The target is a thioredoxin from Pezizomycotina, a group of fungi. Thioredoxins are small redox proteins that reduce disulfide bonds through a pair of active-site cysteines.

Target sequence: MASSGVHNLQAHNSKADFDSARAETGTLMVVDFFATWCGPCKAIAPQVVKMSSTYPSARFYKIDVDEVPEVAQELSIRAMPTFVLFKDGQEVATVVGANPTALEAAIKQHV

The binder is a 112-residue nanobody (VHH), with starting sequence: EVQLVESGGGLVQAGGSLRLSCVASGITSFSETVAWYRQPPGNERDWVATILRTLTFYADSVKGRFTVSRDNAKNTLYLQMNSLEPEDTATYYCWDKKRDIWGQGTLVTVSS

Co-folded model of the target and the binder:
């Protein structure tokens, strides 16, 4: 099943939606932790959107840390952007910073 | 009336340190997300550092040199700036995200 675009988890019920998305099995989940005050987050965003089309078997999400601070705290997000990859509910990789080459490599490895 | 007032700017030689303060009045506490920005002469306002609850985040250009903190009892945000470089020269502003309010700014000039 193809999945294009990056799903934006909204603040209201956003932790619950994240937990549900993380619990889905069988496919890679790629989560972009971003903020509107983060320039590098904005700069890499078009490349992340393009990756979502290149790897349609992966599920792509973004979380605004200001809207869902409890998830950022639970995962100890300390840099922006940070990408966390989940498969079958488990964290399988983390890519810190706006590094599209490293992000794509991590996606290829786990998709 | 809600106001943010920055202070602590000035002229400093490269390698030096300054501590900026941002005092909030008219509110009991800052929003969960507060940030420092800077505007170099003739340039756009650039993000510097953010506090989100207990989390802190820094632009790559200041990481390891600047530390953001807050003192809730004094209703004050701080930006400790160490190892200052000429490219840190800018007017520094504090920002309360939820209220979308800015201070008037404090000028930092770093001479070589």
């Amino acid at each position: 099943m193809a999945s294009s675009g990056v799903h934006n988890l909204q603040a209201h019920n956003s932790k619950a939606d994240f937990d549900s998305a993380r619990a889905e099995t069988g496919t890679l989940m790629v989560v972009d932790f971003f903020a509107t005050w983060c320039g590098p987050c904005k700069a890499i965003a078009p490349q992340v959107v393009k990756m979502s089309s290149t790897y349609p078997s992966a599920r792509f999400y973004k979380i605004d840390v200001d809207e869902v601070p409890e998830v950022a705290q639970e995962l100890s997000i300390r840099a922006m952007p940070t990408f966390v990859l989940f498969k079958d509910g488990q964290e399988v990789a983390t890519v810190v910073g706006a590094n599209p080459t490293a992000l794509e490599a991590a996606i290829k490895q786990h998709v | 009336e809600v106001q943010l007032v920055e202070s602590g700017g000035g002229l400093v030689q490269a390698g030096g340190s300054l501590r900026l303060s941002c005092v909030a009045s008219g509110i009991t506490s800052f929003s969960e997300t507060v940030a420092w920005y800077r505007q170099p002469p003739g340039n756009e306002r650039d993000w510097v550092a953010t506090i989100l609850r207990t989390l802190t985040f820094y632009a790559d250009s200041v990481k390891g040199r600047f530390t953001v903190s807050r003192d809730n009892a004094k209703n004050t945000l701080y930006l400790q700036m160490n190892s200052l470089e000429p490219e840190d020269t800018a007017t520094y502003y504090c920002w309360d995200k939820k209220r979308d309010i800015w201070g008037q700014g404090t000028l930092v000039t770093v001479s070589s």

The site on the target takes in Trp37 and its neighbours at the active site, the loop residues Val65 and Asp66, a helix carrying Pro69, Ala72 and Gln73, and a loop from Ile77 to Met80. The nanobody meets it with its three variable loops (CDR1, CDR2 and CDR3) and part of its framework. Numbering runs sequentially along each chain and follows no antibody scheme.

All structures here are computer models, and all binding outcomes are predicted from them rather than measured. Every mutation is in the binder. Each mutant is made from, and compared with, the best design so far, called the incumbent.

## Mutant 1: position 55

Binder Leu55, in CDR2, packs against target Ala72 and Gln73. What does p.Leu55His do?

Result: The mutant is predicted to bind more weakly, and the starting design remains the incumbent. Histidine hydrogen-bonds to target Gln73 but loses Ala72, and binder Leu52 and Arg53 lose packing on target Val65 and Pro69, respectively. Some contacts form elsewhere, but a polar ring seems a poor exchange for leucine's nonpolar fit against the helix.

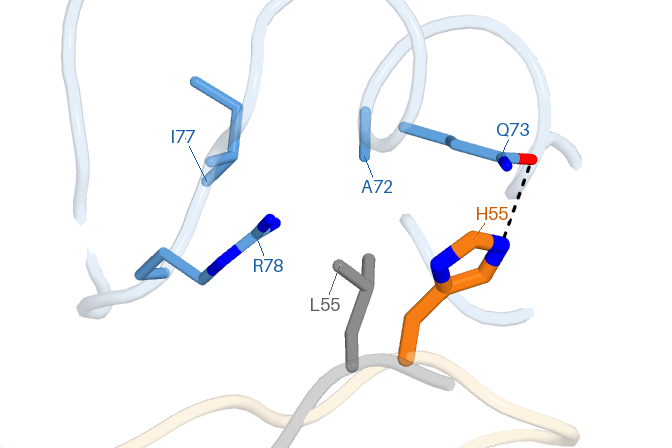
The p.Leu55His mutation beside target Ala72 and Gln73, with the old side chain gray, the new one orange and target residues blue. In every panel, a dashed line is a polar contact in that particular model; a bond that most other predictions lack is treated as absent in the text.

## Mutant 2: position 95

In CDR3, binder Trp95 rests against target Trp37. How does the smaller aromatic ring of p.Trp95Phe compare?

Result: The mutation is predicted to impair binding and is dropped. Phenylalanine makes no lasting contact with the target, and binder Lys97 loses both its packing on target Trp37 and its salt bridge to Asp66. The larger indole probably supplies reach and helps hold its neighbour in place.

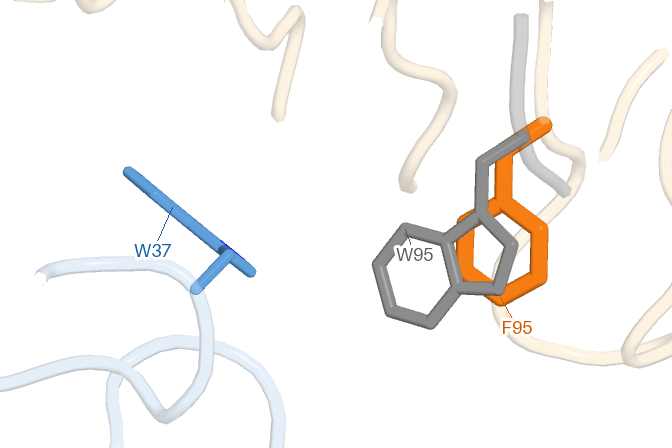
The p.Trp95Phe mutation near target Trp37.

## Mutant 3: positions 33, 50 and 53

Binder Thr33, in CDR1, packs on target Asp66 and hydrogen-bonds to it. In CDR2, Thr50 touches target Trp37, while Arg53 packs on Pro69 and hydrogen-bonds to Gln73. What follows from p.Thr33Arg, p.Thr50Trp and p.Arg53Leu?

Result: The combination is predicted to be strongly deleterious, so the incumbent stays. The model cannot place the binder reliably, leaving no new contacts to interpret. Replacing threonines with much larger residues may crowd the interface, but no single mutation can be blamed.

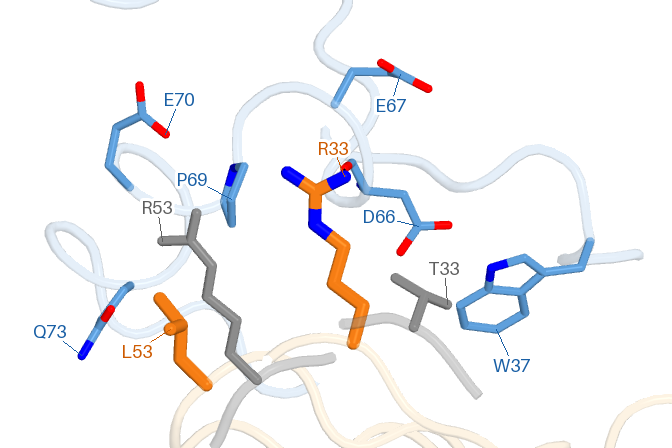
The p.Thr33Arg and p.Arg53Leu mutations with target Trp37, Asp66, Pro69 and Gln73.

## Mutant 4: positions 33, 56 and 58

Binder Thr33 bonds to target Asp66. In CDR2, Thr56 only grazes target Arg78, and Tyr58 has no consistent partner. What is the effect of p.Thr33Ile, p.Thr56Gln and p.Tyr58Val?

Result: The modelled interaction gets much stronger, and all three mutations enter the new incumbent. Val58 forms backbone-to-backbone hydrogen bonds with target Arg78 and Met80 and packs on Ala79. Ile33 keeps the packing on Asp66 without the hydrogen bond, and Gln56 touches the target only lightly. Binder Trp47 gains target Cys38 and Met80, although binder Thr54 loses its bond to Gln73.

The backbone pairing is a plausible source of the gain, and valine favors the extended shape such pairing needs. The three contributions cannot be separated, however.

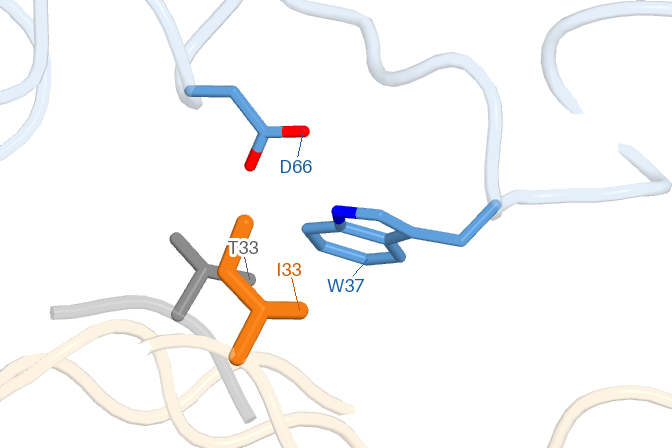
The p.Thr33Ile mutation beside target Trp37 and Asp66.

## Mutant 5: positions 32, 58 and 97

Binder Glu32, in CDR1, has no stable target contact. Val58 pairs with the target backbone and packs on Ala79, and Lys97, in CDR3, forms a salt bridge with target Asp66. How do p.Glu32Asp, p.Val58Tyr and p.Lys97His fare?

Result: Together they are predicted to destabilize the complex greatly, and none is kept. Asp32 also stays clear of the target, and Tyr58 retains the backbone bonds but loses Ala79. His97 merely brushes target Trp37. Histidine is shorter than lysine and mostly uncharged at neutral pH, so the missing salt bridge is a likely cause.

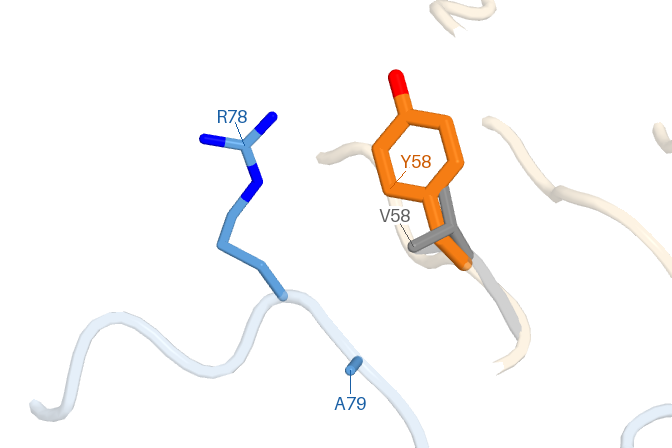
The p.Val58Tyr mutation next to target Arg78 and Ala79.

## Mutant 6: position 53

In the incumbent, binder Arg53 makes only faint contact with target Pro69. What does p.Arg53Leu do alone?

Result: Predicted binding is far weaker, and arginine stays. Leucine packs on target Pro69 and Gln73, but the binder shifts. In its framework, Tyr37 loses a hydrogen bond to the backbone of target Trp37, and Trp47 leaves target Cys38 and Met80. Closer packing at the helix may pull the binder away from the active-site loop, so a local gain can carry a distant cost.

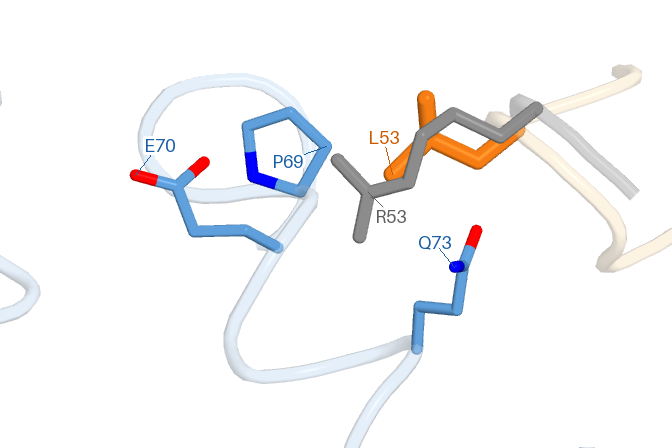
The p.Arg53Leu mutation near target Pro69, Glu70 and Gln73, with the old binder laid onto the new pose.

## Mutant 7: position 52

Binder Leu52, in CDR2, packs against target Val65. What happens when p.Leu52Val shortens it?

Result: This mutation is predicted to improve binding, and Val52 joins the incumbent. Valine sits only lightly against target Trp37, Val65 and Asp66, so the contacts do not explain the gain. A compact side chain may simply be easier to accommodate here.

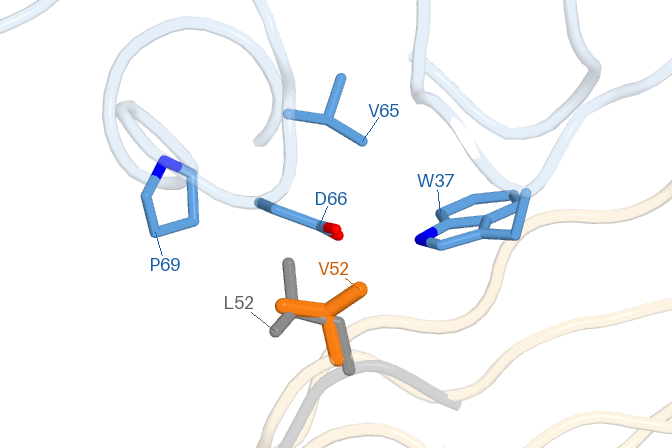
The p.Leu52Val mutation among target Trp37, Val65, Asp66 and Pro69.

## Mutant 8: positions 53, 56 and 57

Binder Arg53 grazes target Asp66 and Pro69, and Gln56 grazes Ile77 and Arg78. Phe57, also in CDR2, nestles among target Trp37, Val65, Ala72, Ile77, Arg78 and Met80. What comes of p.Arg53Leu, p.Gln56Glu and p.Phe57Arg?

Result: The set is predicted to impair binding severely and is discarded. No dependable arrangement of the complex emerges. Arginine at 57 would put a charge into a largely nonpolar pocket, which is usually costly, but p.Arg53Leu was already unfavorable alone and could account for much of the loss.

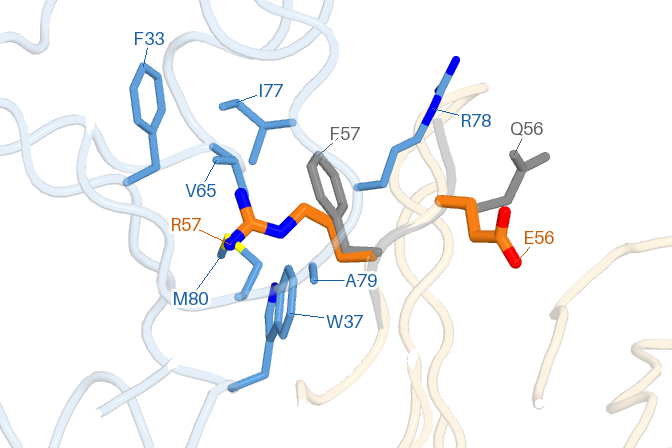
The p.Phe57Arg and p.Gln56Glu mutations near target Trp37, Val65, Ile77, Arg78 and Met80, with the mutant laid onto the earlier design's pose.

## Mutant 9: positions 33 and 55

Binder Ile33 lies against target Asp66, and Leu55 against Pro69 and Gln73. What is the outcome of p.Ile33Arg with p.Leu55Ile?

Result: The mutant is predicted to bind much more weakly, and the incumbent stands. Its placement is too uncertain to assign contacts. Arginine could in principle pair with target Asp66, but both mutants carrying it at 33 fare poorly, perhaps for lack of room. The altered branching at 55 may also contribute.

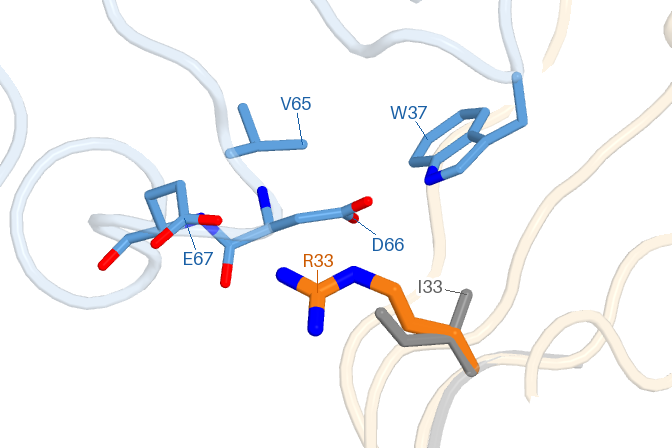
The p.Ile33Arg mutation near target Trp37, Val65, Asp66 and Glu67, with the mutant laid onto the earlier design's pose.

## Mutant 10: positions 33 and 58

Binder Ile33 packs on target Asp66, while Val58 touches Ala79 and bonds to the backbone on either side of it. What if p.Ile33Thr and p.Val58Tyr restore the starting residues?

Result: The pair is predicted to be roughly neutral, and the incumbent is retained. Thr33 regains its hydrogen bond to target Asp66 and packs on Trp37, and binder Gln56 bonds to target Arg78. Tyr58 loses Ala79 but keeps the backbone pairing, which therefore does not require valine. A gain at one position may offset a loss at the other, or both may matter little.

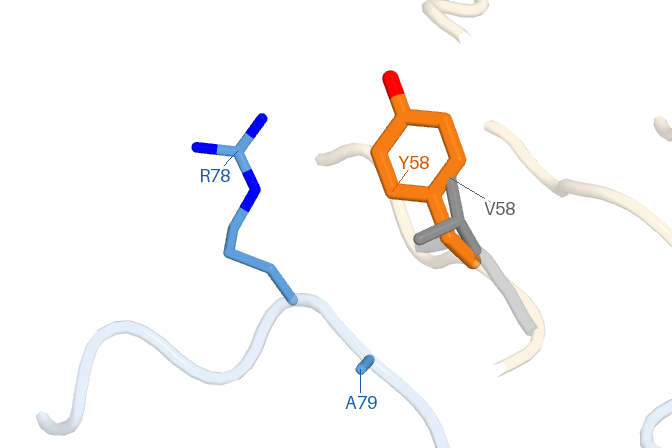
The p.Val58Tyr mutation alongside target Arg78 and Ala79.

## Mutant 11: positions 33, 50 and 55

Binder Ile33 contacts target Asp66, Thr50 contacts Trp37, and Leu55 contacts Pro69 and Gln73. How does the complex respond to p.Ile33Gly, p.Thr50Ser and p.Leu55Tyr?

Result: The modelled interaction gets much weaker, and the mutations are set aside. The binder has no well-defined position on the target. Glycine and serine remove packing surface while tyrosine adds bulk at the helix, and any of these could be responsible.

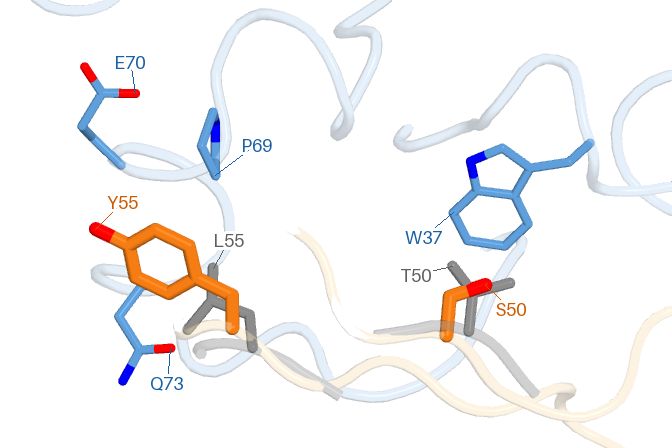
The p.Leu55Tyr and p.Thr50Ser mutations with target Trp37, Pro69, Glu70 and Gln73.

## Mutant 12: positions 55, 58 and 97

Binder Leu55 rests on target Pro69 and Gln73, Val58 lies along the loop at Ala79, and Lys97 pairs with Asp66. What do p.Leu55Met, p.Val58Tyr and p.Lys97Tyr bring?

Result: They are predicted to be highly deleterious as a group, leaving the incumbent unchanged. Met55 preserves leucine's contacts, and Tyr58 keeps the backbone bonds without Ala79. Tyr97 hardly reaches target Thr36 and cannot form a salt bridge. Since Tyr58 appeared in a neutral mutant, suspicion falls mainly on the loss of lysine.

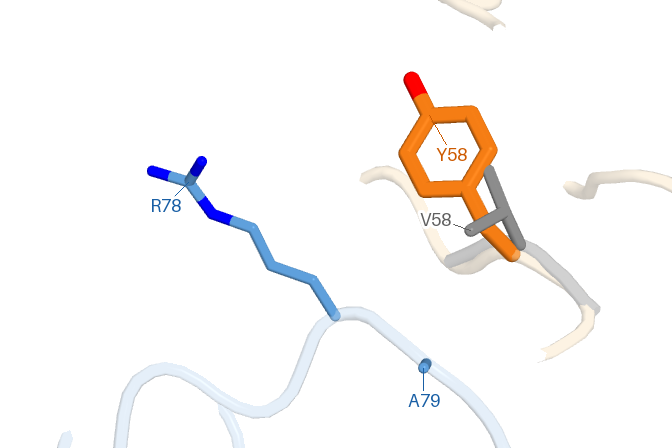
The p.Val58Tyr mutation by target Arg78 and Ala79.

## Mutant 13: positions 33 and 57

Binder Ile33 packs on target Asp66, and Phe57 occupies the pocket lined by Trp37, Val65, Ala72, Ile77, Arg78 and Met80. What results from p.Ile33Thr with p.Phe57Leu?

Result: The mutant is predicted to bind more tightly and becomes the incumbent. Thr33 hydrogen-bonds to target Asp66 and adds packing on Trp37. Leu57 keeps the pocket contacts except Ala72, which binder Leu55 picks up, and Val52 now packs on target Asp66 and Pro69. A hydroxyl suits an aspartate neighbour, and the smaller leucine may let CDR2 settle closer, though neither mutation is tested alone.

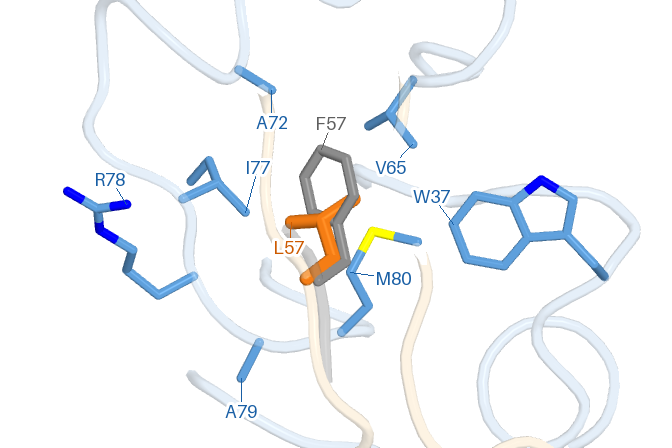
The p.Phe57Leu mutation among target Trp37, Val65, Ala72, Ile77 and Met80.

## Mutant 14: position 95

Binder Trp95 still packs against target Trp37. What does the flexible, nonpolar side chain of p.Trp95Met do there?

Result: It is predicted to destabilize the complex markedly, so tryptophan remains. Methionine finds no lasting target contact. Binder Thr33 loses packing on target Trp37 and Asp66, and binder Tyr37 loses its bond to the target backbone. As with phenylalanine, the losses spread, suggesting that the broad indole supports the surrounding interface.

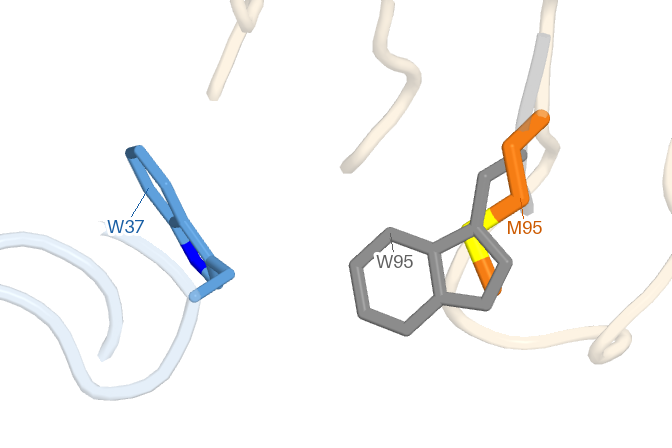
The p.Trp95Met mutation near target Trp37.

## Mutant 15: positions 56, 58 and 97

Binder Gln56 brushes target Ile77 and Arg78, and Val58 pairs with the same loop. Lys97 packs on target Trp37 and Asp66 and forms the salt bridge. What is the effect of p.Gln56Lys, p.Val58Tyr and p.Lys97His?

Result: Modelled binding weakens sharply, and none is carried forward. Lys56 remains peripheral, though its charge may be unwelcome near target Arg78. Tyr58 again keeps the backbone bonds and loses Ala79, while His97 only skims Trp37 and Asp66. Every mutant lacking Lys97 shows a large predicted loss, which points to the salt bridge, although each also carries Tyr58 and another change.

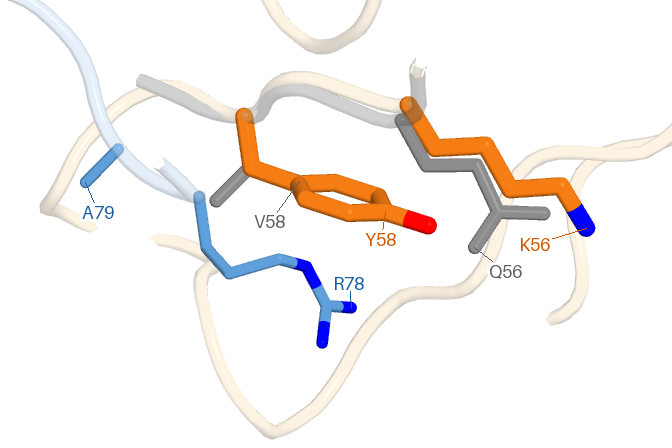
The p.Val58Tyr and p.Gln56Lys mutations near target Arg78 and Ala79.

## Mutant 16: positions 33, 52 and 57

Binder Thr33 touches target Trp37 and bonds to Asp66, Val52 packs on Asp66 and Pro69, and Leu57 fills the nonpolar pocket. How do p.Thr33Ile, p.Val52Thr and p.Leu57Tyr compare?

Result: The trio is predicted to impair binding greatly and is not adopted. Ile33 loses the hydrogen bond and Trp37, Thr52 scarcely touches Asp66, and binder Arg53, Leu55 and Lys97 each lose some packing. Tyr57 reaches the same target residues as leucine. Because earlier incumbents carried Ile33, the likelier cause is the hydroxyl groups introduced at 52 and 57, in positions that held nonpolar residues.

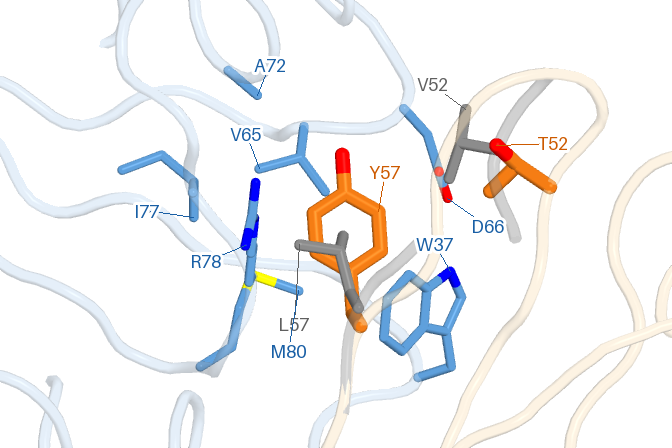
The p.Leu57Tyr and p.Val52Thr mutations among target Trp37, Val65, Asp66, Ile77 and Met80.

## The best design

Mutant 13 is the best overall. It differs from the start by p.Leu52Val, p.Thr56Gln, p.Phe57Leu and p.Tyr58Val, with position 33 back at threonine. It is predicted to bind far more tightly than the starting design, and its interface is modelled with confidence.

Final sequence: EVQLVESGGGLVQAGGSLRLSCVASGITSFSETVAWYRQPPGNERDWVATIVRTLQLVADSVKGRFTVSRDNAKNTLYLQMNSLEPEDTATYYCWDKKRDIWGQGTLVTVSS

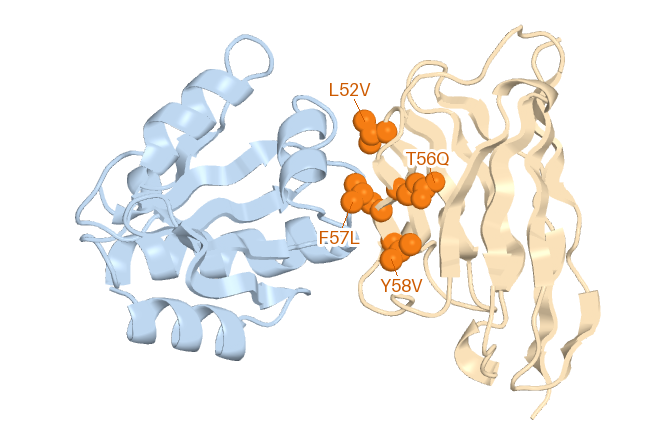
The whole final complex, with the target pale blue, the binder pale orange and side chains that differ from the start as orange spheres.

## What this target wants

The predictions favor a binder that surrounds target Trp37. Binder Trp47, Thr50 and Trp95 pack against it, and binder Tyr37 bonds to its backbone. Position 95 appears to need tryptophan's large ring. At target Asp66, the favored partners are a positively charged lysine at 97 and a compact residue at 33, where threonine offers a hydrogen bond and isoleucine is tolerated.

In CDR2, the models favor modest nonpolar side chains: valine at 52, leucine at 55 against the target helix, and leucine at 57 in the pocket between target Trp37, Val65, Ile77 and Met80. Binder position 58 should pair its backbone with target Arg78 and Met80, and valine there adds packing on Ala79. Gln56 accompanies that pairing in every design that has it, though its own role is unresolved.

The clearest predicted losses, each from a single mutation, argue against shrinking Trp95, placing leucine at 53 or placing histidine at 55. Evidence from combined mutations also discourages replacing Lys97, putting arginine or glycine at 33, and adding polar or charged groups at 52 and 57.